Designing a minibinder for a DUF3617 protein

The target is a DUF3617 domain-containing protein from Phenylobacterium deserti. The surface that the binder covers spans helices, strands and loops, mixing hydrophobic patches with polar and charged side chains. The binder, a 75-residue helical protein, meets it mainly through its second and third helices and the loop between them.

Target sequence: MVVALAGCDLGRPSALSAQIAARQEVLDPPQLWRAEQLASGGIAVAAVHVCAAEVHRAAFLRPGVEVNGRPCATFGPAVDTPRLHQTRCQADGRDFQVRIDSSGDPATAFTTTLAIRPLDALSPPTVVTRRYTIIGPCPKGWPVGRQARTALPELG

Starting binder: QEQEQLEEEAQELLEELEELAEEEEDEEIQYIALRQEDFFQFLKNNDFFSPGEKQGFIQSLIRFLRDYIRRVRRR

Predicted starting complex, target first:
């Protein structure tokens, strides 16, 4: 394999890598997002600040789907509009309907609600609600993807 | 265990894509490789998503990388 040296020199940016990174910052500038987990009633119960670019916002808009701590594999046709994604998924031999609603402005401040309903049982649906807000530039020294857990907003 | 295996597979594919980007000297491939690496680090380093959510995202990343690498090698 002629590429054995590629793994050995990963710590040094080339001129091309620097050029691409500069282009990326212009095309998709990273910003600091506040990501909040909401309980029923809209009260934030957990929050993080994360340095994210627009491409990472896709993970906010389309959260991963899990059942009992395991991924729920999507299948079949999907409804996919700017505010609604609806499909089915399977976990541990059971089928679920997945619905993701979003509201607000996906570029600056939005909320998602994920509802997972079993298709074959009396179990109540599982609902996860999250709120995402741009709060400023990424802190100095933070690469894209860097995060920090943050205190919930003070009420005073 | 399962997340560790998925992360290892994603890392191997990302390294393969980076090597392919250098071989092709193609700025678009290098851009995509950089974006996917940033996304992978984002998934690995955050505490906001649950383990099951992360696994689903990583499985989707692996599928994308396999398909994309195959397309680049075919052209």
């Amino acid at each position: 394999m002629v590429v054995a040296l590629a793994g050995c020199d990963l710590g040094r940016p080339s001129a091309l890598s620097a050029q691409i990174a500069a282009r990326q910052e212009v095309l998709d500038p990273p910003q600091l997002w506040r990501a909040e987990q909401l309980a029923s009633g809209g009260i934030a119960v957990a929050a993080v600040h994360v340095c994210a670019a627009e491409v990472h916002r896709a993970a906010f808009l389309r959260p991963g789907v899990e059942v009992n701590g395991r991924p729920c594999a999507t299948f079949g046709p999907a409804v996919d509009t700017p505010r609604l994604h609806q499909t089915r998924c399977q976990a541990d031999g059971r089928d679920f309907q997945v619905r993701i609603d979003s509201s607000g402005d996906p570029a600056t401040a939005f909320t998602t609600t994920l509802a997972i309903r079993p298709l074959d049982a009396l179990s109540p649906p599982t609902v996860v609600t999250r709120r995402y807000t741009i709060i400023g530039p990424c802190p100095k020294g933070w690469p894209v993807g860097r995060q920090a857990r943050t205190a919930l907003p003070e009420l005073g | 265990q399962e997340q560790e295996q998925l992360e290892e597979e994603a890392q191997e594919l990302l390294e393969e894509l980076e090597e392919l980007a250098e071989e092709e000297e193609d700025e678009e491939i290098q851009y995509i490789a950089l974006r996917q690496e940033d996304f992978f680090q984002f998934l690995k380093n955050n505490d906001f998503f649950s383990p099951g959510e992360k696994q689903g995202f990583i499985q989707s990343l692996i599928r994308f990388l396999r398909d994309y690498i195959r397309r680049v090698r075919r052209r």

Every structure here, and every gain, loss or tie in binding, is computed rather than measured. Each trial alters the running best, which at first is the starting binder.

Trial 1. If the binder is given F39Y, F48W and G56T, it is predicted to bind far better. In the binder's loop, Trp48 lies where phenylalanine did, against target Ala35, Glu36, Gln37, Val48, Arg130 and Tyr132, adding a hydrogen bond to Tyr132 and a backbone one to Gln147. Binder Thr56 rests on target Pro71, which glycine only grazed, while binder Tyr39 keeps target His56 but leaves Ala59. The larger indole ring plausibly suits the strand surface, though the changes share the credit. All three pass into the running best.

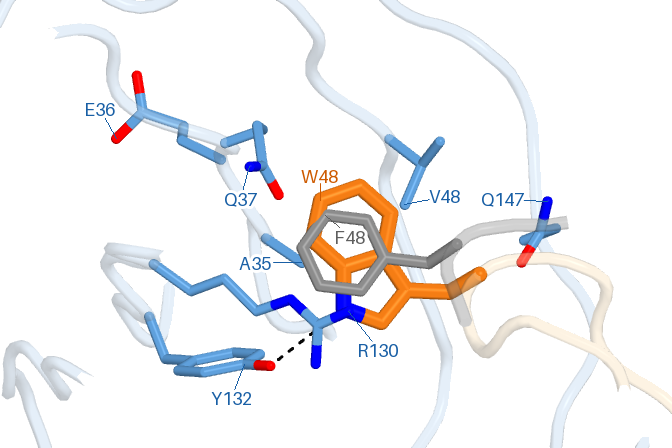
F48W beside target Ala35, Val48, Arg130, Tyr132 and Gln147, with the old side chain gray, the new one orange and target residues blue. Each close-up shows one of several predicted models, with close polar atoms joined by dashes; the text goes by what most predictions agree on, which may be fewer bonds.

Trial 2. Swapped into the running best, S50T leaves predicted binding about the same. Threonine preserves this loop position's hydrogen bond to target Glu66 and adds some packing against it. The hydroxyl common to both side chains may be what counts. Ser50 stays.

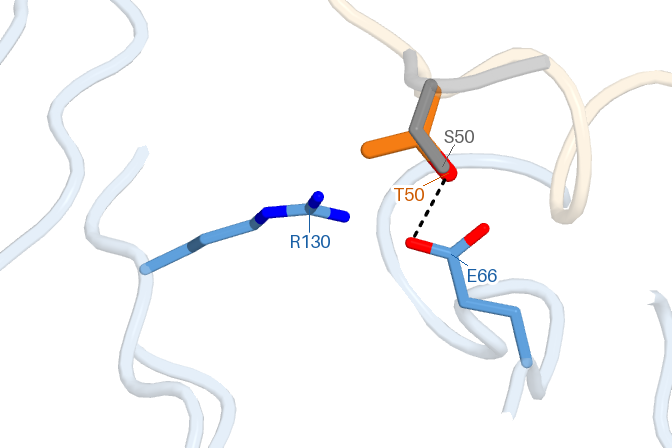
S50T beside target Glu66 and Arg130.

Trial 3. Y31M with F42E is predicted to be highly detrimental to binding. Binder Tyr31 only brushes target Gln24, whereas Phe42, also in helix 2, nestles among target Ala52, His56, Phe60, Val144 and Gly145. The variant cannot be placed reliably, so its contacts are unknown. Burying a charge in that largely nonpolar site is the likelier problem. Neither change is kept.

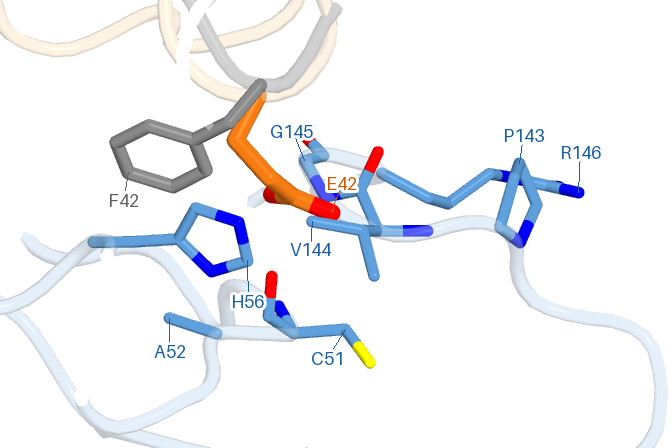
F42E laid onto the earlier design's pose, near target Ala52, His56, Val144 and Gly145.

Trial 4. The binder receives R35P, and the outcome is a steep decline in predicted binding. Binder Arg35 forms a salt bridge with target Asp28 and leans on Val55; proline loses both and only skims target Gln24. Proline also lacks the amide hydrogen a helix needs, so distortion of helix 2 may explain why binder Phe42 parts from target Val144. Arg35 stays.

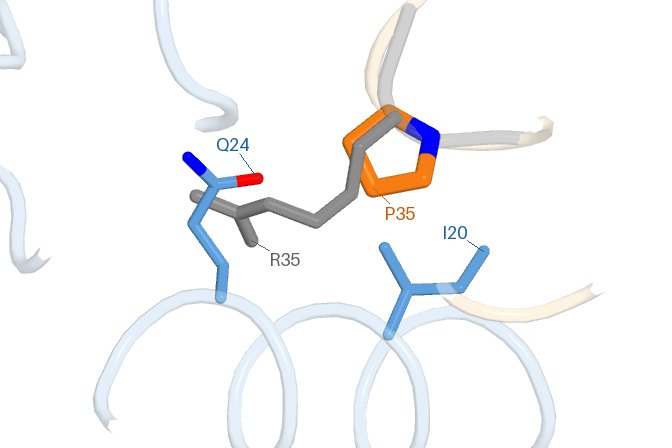
R35P near target Ile20 and Gln24, with the old binder laid onto the new pose.

Trial 5. The effect of L34K and F42M on modelled binding is a large reduction. Binder Leu34 covers Ile20, Ala21 and Gln24 on a target helix, a mostly nonpolar patch that may tolerate lysine poorly. Methionine keeps binder position 42 hydrophobic but replaces a rigid ring with a flexible chain. No dependable model of the complex emerges, and either change could be responsible. Both are dropped.

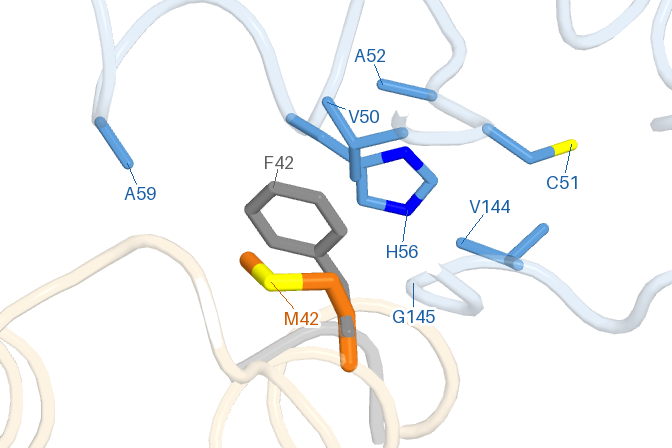
F42M laid onto the earlier design's pose, near target Val50, Ala52, His56 and Val144.

Trial 6. Following W48H, the binder is expected to bind much more weakly. Histidine retains the hydrogen bonds to target Tyr132 and Gln147 but no longer lies against target Glu36, Gln37 or Arg130. This suggests that those bonds are not enough, and that the breadth of tryptophan's ring system matters. Trp48 stays.

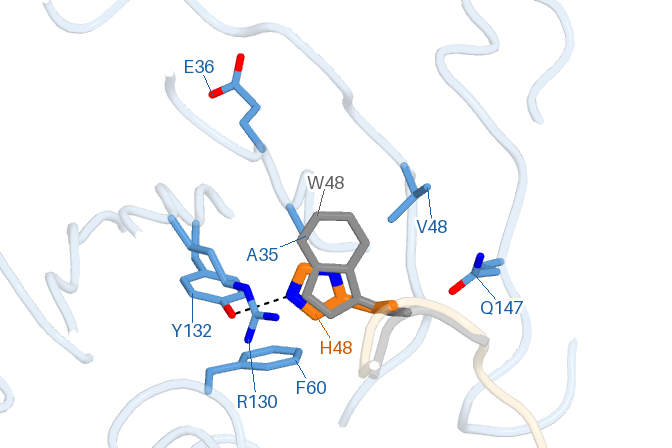
W48H among target Ala35, Glu36, Val48, Arg130, Tyr132 and Gln147.

Trial 7. If the binder is given F42E alone, it is predicted to bind far worse. Again it finds no trustworthy placement. The glutamate is thus damaging even without the Y31M of trial 3. The probable cost is twofold: the ring's packing against target His56 and Phe60 goes, and a carboxylate would have to shed water to take its place. Phe42 stays.

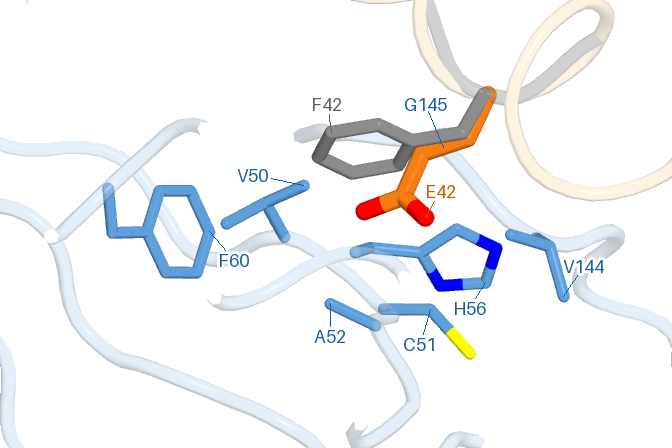
F42E laid onto the earlier design's pose, near target Val50, Ala52, His56, Phe60 and Val144.

Trial 8. Swapped into the running best, Q30M, Y39D and N45S severely impair predicted binding. Beforehand, binder Gln30 lies on target Leu16 and Ile20, binder Tyr39 rests on target His56, and binder Asn45 hydrogen-bonds to the backbone of target Val144. The new contacts are too uncertain to describe. Trading an aromatic ring for aspartate, short and poor at forming helices, is one plausible cause, but it is not isolated. None is kept.

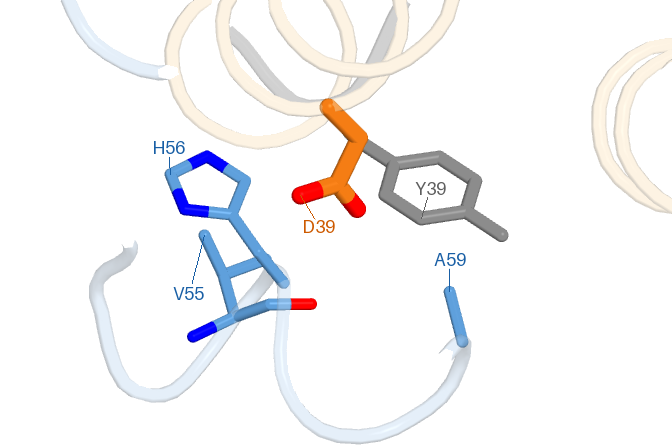
Y39D laid onto the earlier design's pose, near target Val55, His56 and Ala59.

Trial 9. Q55E is predicted to be roughly neutral for binding. In binder helix 3, glutamate sits against target Pro71 as glutamine does, presumably because their similar shape matters more there than charge. Small shifts of the binder's loop toward target Gln147 bring no clear gain, and Gln55 stays.

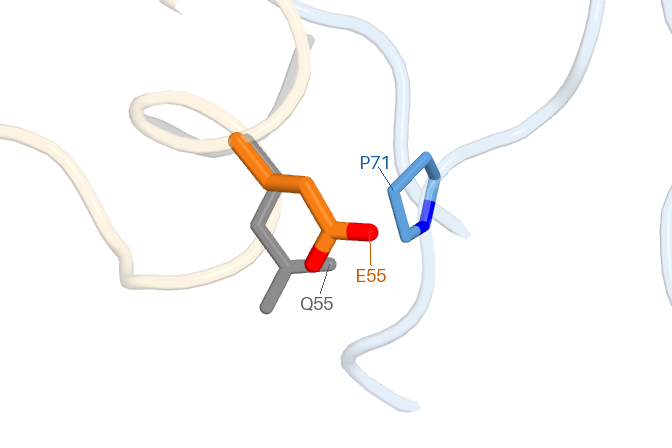
Q55E beside target Pro71.

Trial 10. The binder receives L34N, W48F and T56G, and computed binding declines sharply. Binder Asn34 gains hydrogen bonds to target Ser17 and still meets Ile20, but gives up Ala21 and Gln24. Binder Phe48 lacks tryptophan's hydrogen bonds and its contact with target Glu36 and Gln37, while binder Gly56 scarcely reaches target Pro71. The new polar bonds apparently cannot repay the combined losses, and the running best stands.

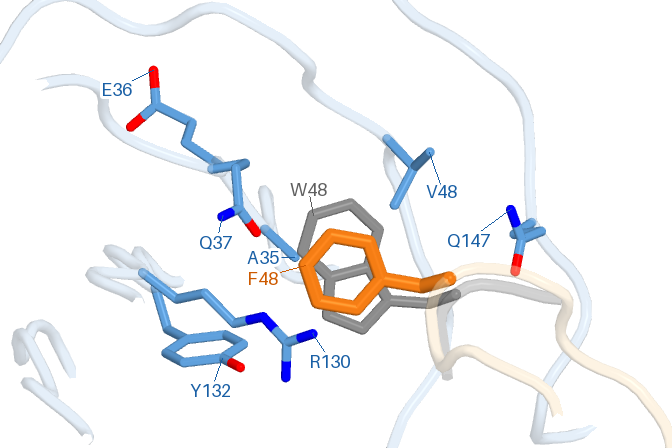
W48F among target Ala35, Glu36, Gln37, Val48, Arg130 and Tyr132.

Trial 11. The effect of Y39F and D47P is reduced binding in the prediction. Without its hydroxyl, the ring at binder position 39 contacts target Ala59 instead of His56. Binder Pro47 touches target Gln147 but loses the backbone hydrogen bond that aspartate makes to it, and may constrain the loop. Either could account for the decline, and both are discarded.

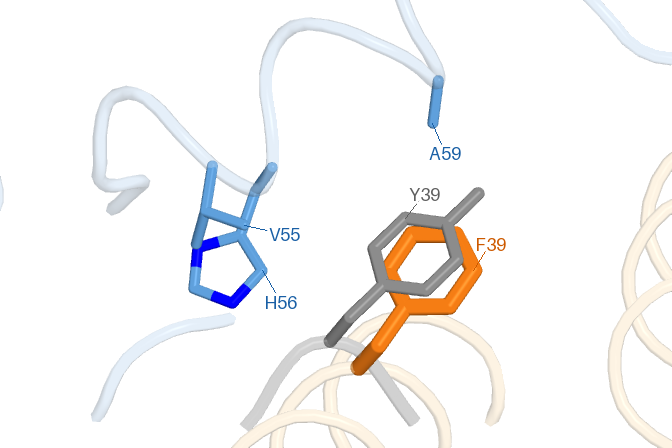
Y39F beside target Val55, His56 and Ala59.

Trial 12. Following E27G and Q55E, the binder is expected to bind more weakly. Binder position 27 only grazes target Arg23 before and after, and position 55 remains on target Pro71. Since Q55E alone is about neutral, suspicion falls on the glycine, which may loosen helix 2. Consistent with this, binder Phe42 loses target Ala52 and Phe60, although binder Asp47 gains a salt bridge to target Arg149. Neither change is kept.

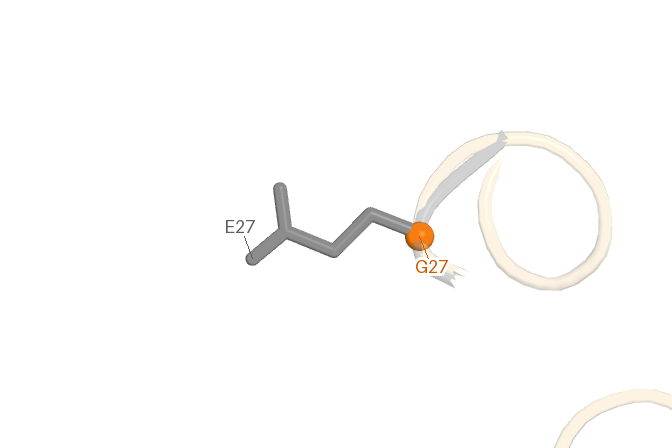
E27G with the old binder laid onto the new pose and no target residue close enough to draw.

Trial 13. If the binder is given D38N and Y39N, it is predicted to bind far worse. Binder Asp38 has only glancing contact with target His56 and Val144, while binder Tyr39 lies against that histidine. The variant's position on the target is unresolved. As in trial 8, loss of the ring is a reasonable but unproven explanation. The running best stands.

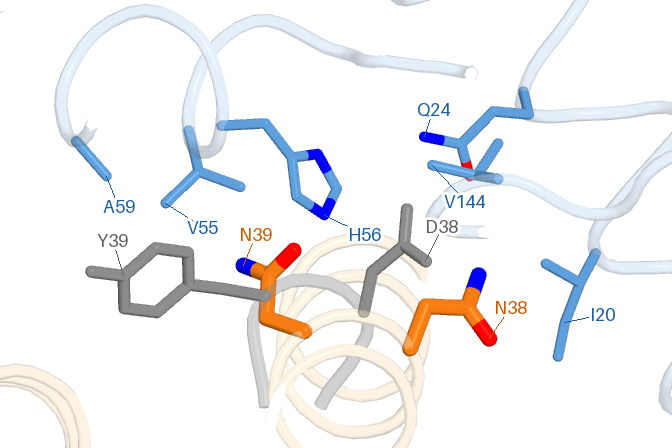
D38N and Y39N near target Gln24, Val55, His56, Ala59 and Val144.

Trial 14. Swapped into the running best, E2D and W48Y greatly impair modelled binding. Asp2, in binder helix 1, turns a marginal contact with target Arg70 into a salt bridge. Binder Tyr48, however, loses target Glu36 and Gln37 and the hydrogen bonds to Tyr132 and Gln147. Given trial 6, the smaller ring is the likelier cause. Both changes are dropped.

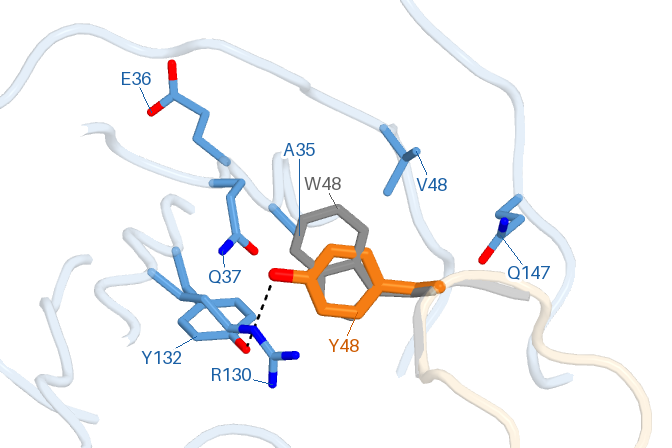
W48Y among target Glu36, Gln37, Val48, Arg130, Tyr132 and Gln147.

Trial 15. Q36E is predicted to be beneficial for binding. Neither side chain at this helix 2 position makes lasting contact with the target, so direct contacts do not explain the gain. Elsewhere, binder Glu27 now meets target Ile20, and binder Asn46 hydrogen-bonds to the backbone of target Gly145 and touches Gln147. The new charge may subtly adjust how the binder sits. Q36E joins the running best.

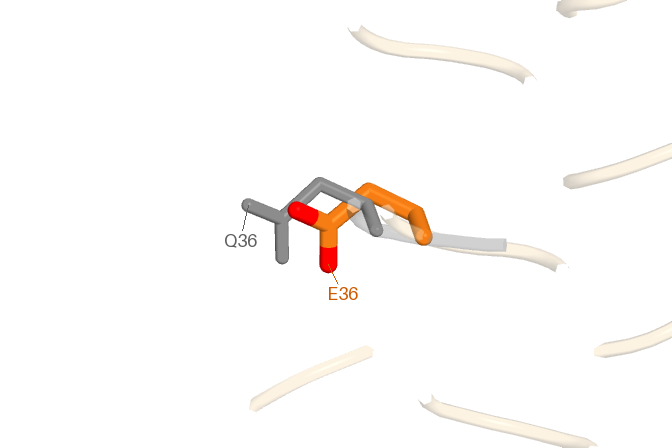
Q36E, with no target residue close enough to draw.

Trial 16. The binder receives K44M and Q55I, and the outcome is an improvement in predicted binding. Binder position 44 has no stable target contact as lysine or methionine. Binder Ile55 takes glutamine's place against target Pro71, where a hydrophobic side chain may better match the nonpolar ring, though an indirect contribution from Met44 cannot be excluded. Both are carried forward.

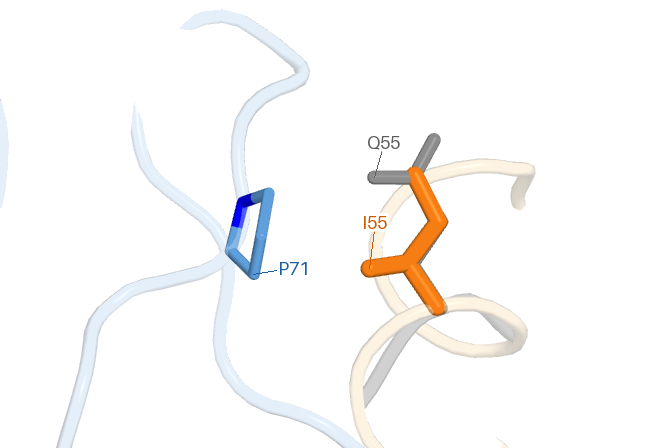
Q55I beside target Pro71.

The best design overall carries Q36E, F39Y, K44M, F48W, Q55I and G56T, and is predicted to bind far better than the starting binder.

Final binder: QEQEQLEEEAQELLEELEELAEEEEDEEIQYIALREEDYFQFLMNNDWFSPGEKITFIQSLIRFLRDYIRRVRRR

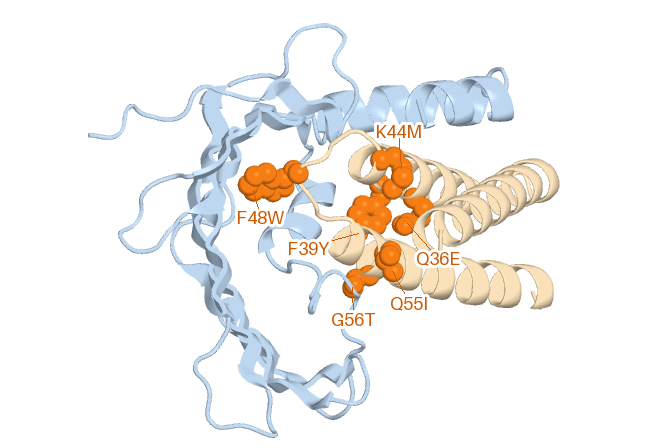
The whole final complex, with the target pale blue, the binder pale orange and side chains that differ from the start shown as orange spheres.

The predictions favor a binder built on two aromatic anchors. Trp48 spreads over the target's strands and hydrogen-bonds to Tyr132, and every variant with a smaller ring there fares worse. Binder Phe42 fills the largely nonpolar site beside target His56 and Phe60. Along helix 2, Arg35 is favored over proline, and combined changes point less directly to a hydrophobic Leu34 facing target Ile20 and an aromatic Tyr39 facing target His56.

Around these anchors, the predictions favor a binder loop that keeps its backbone hydrogen bonds to target Gln147, with serine or threonine at position 50 for target Glu66. Binder Ile55 and Thr56 suit the target loop running from Gly64 to Pro71, though neither is tested alone, and binder Glu36 appears to help indirectly. The things to avoid are an acidic residue at binder position 42, a smaller ring at 48, proline within helix 2 and, more tentatively, glycine in that helix or small polar replacements at 34 and 39.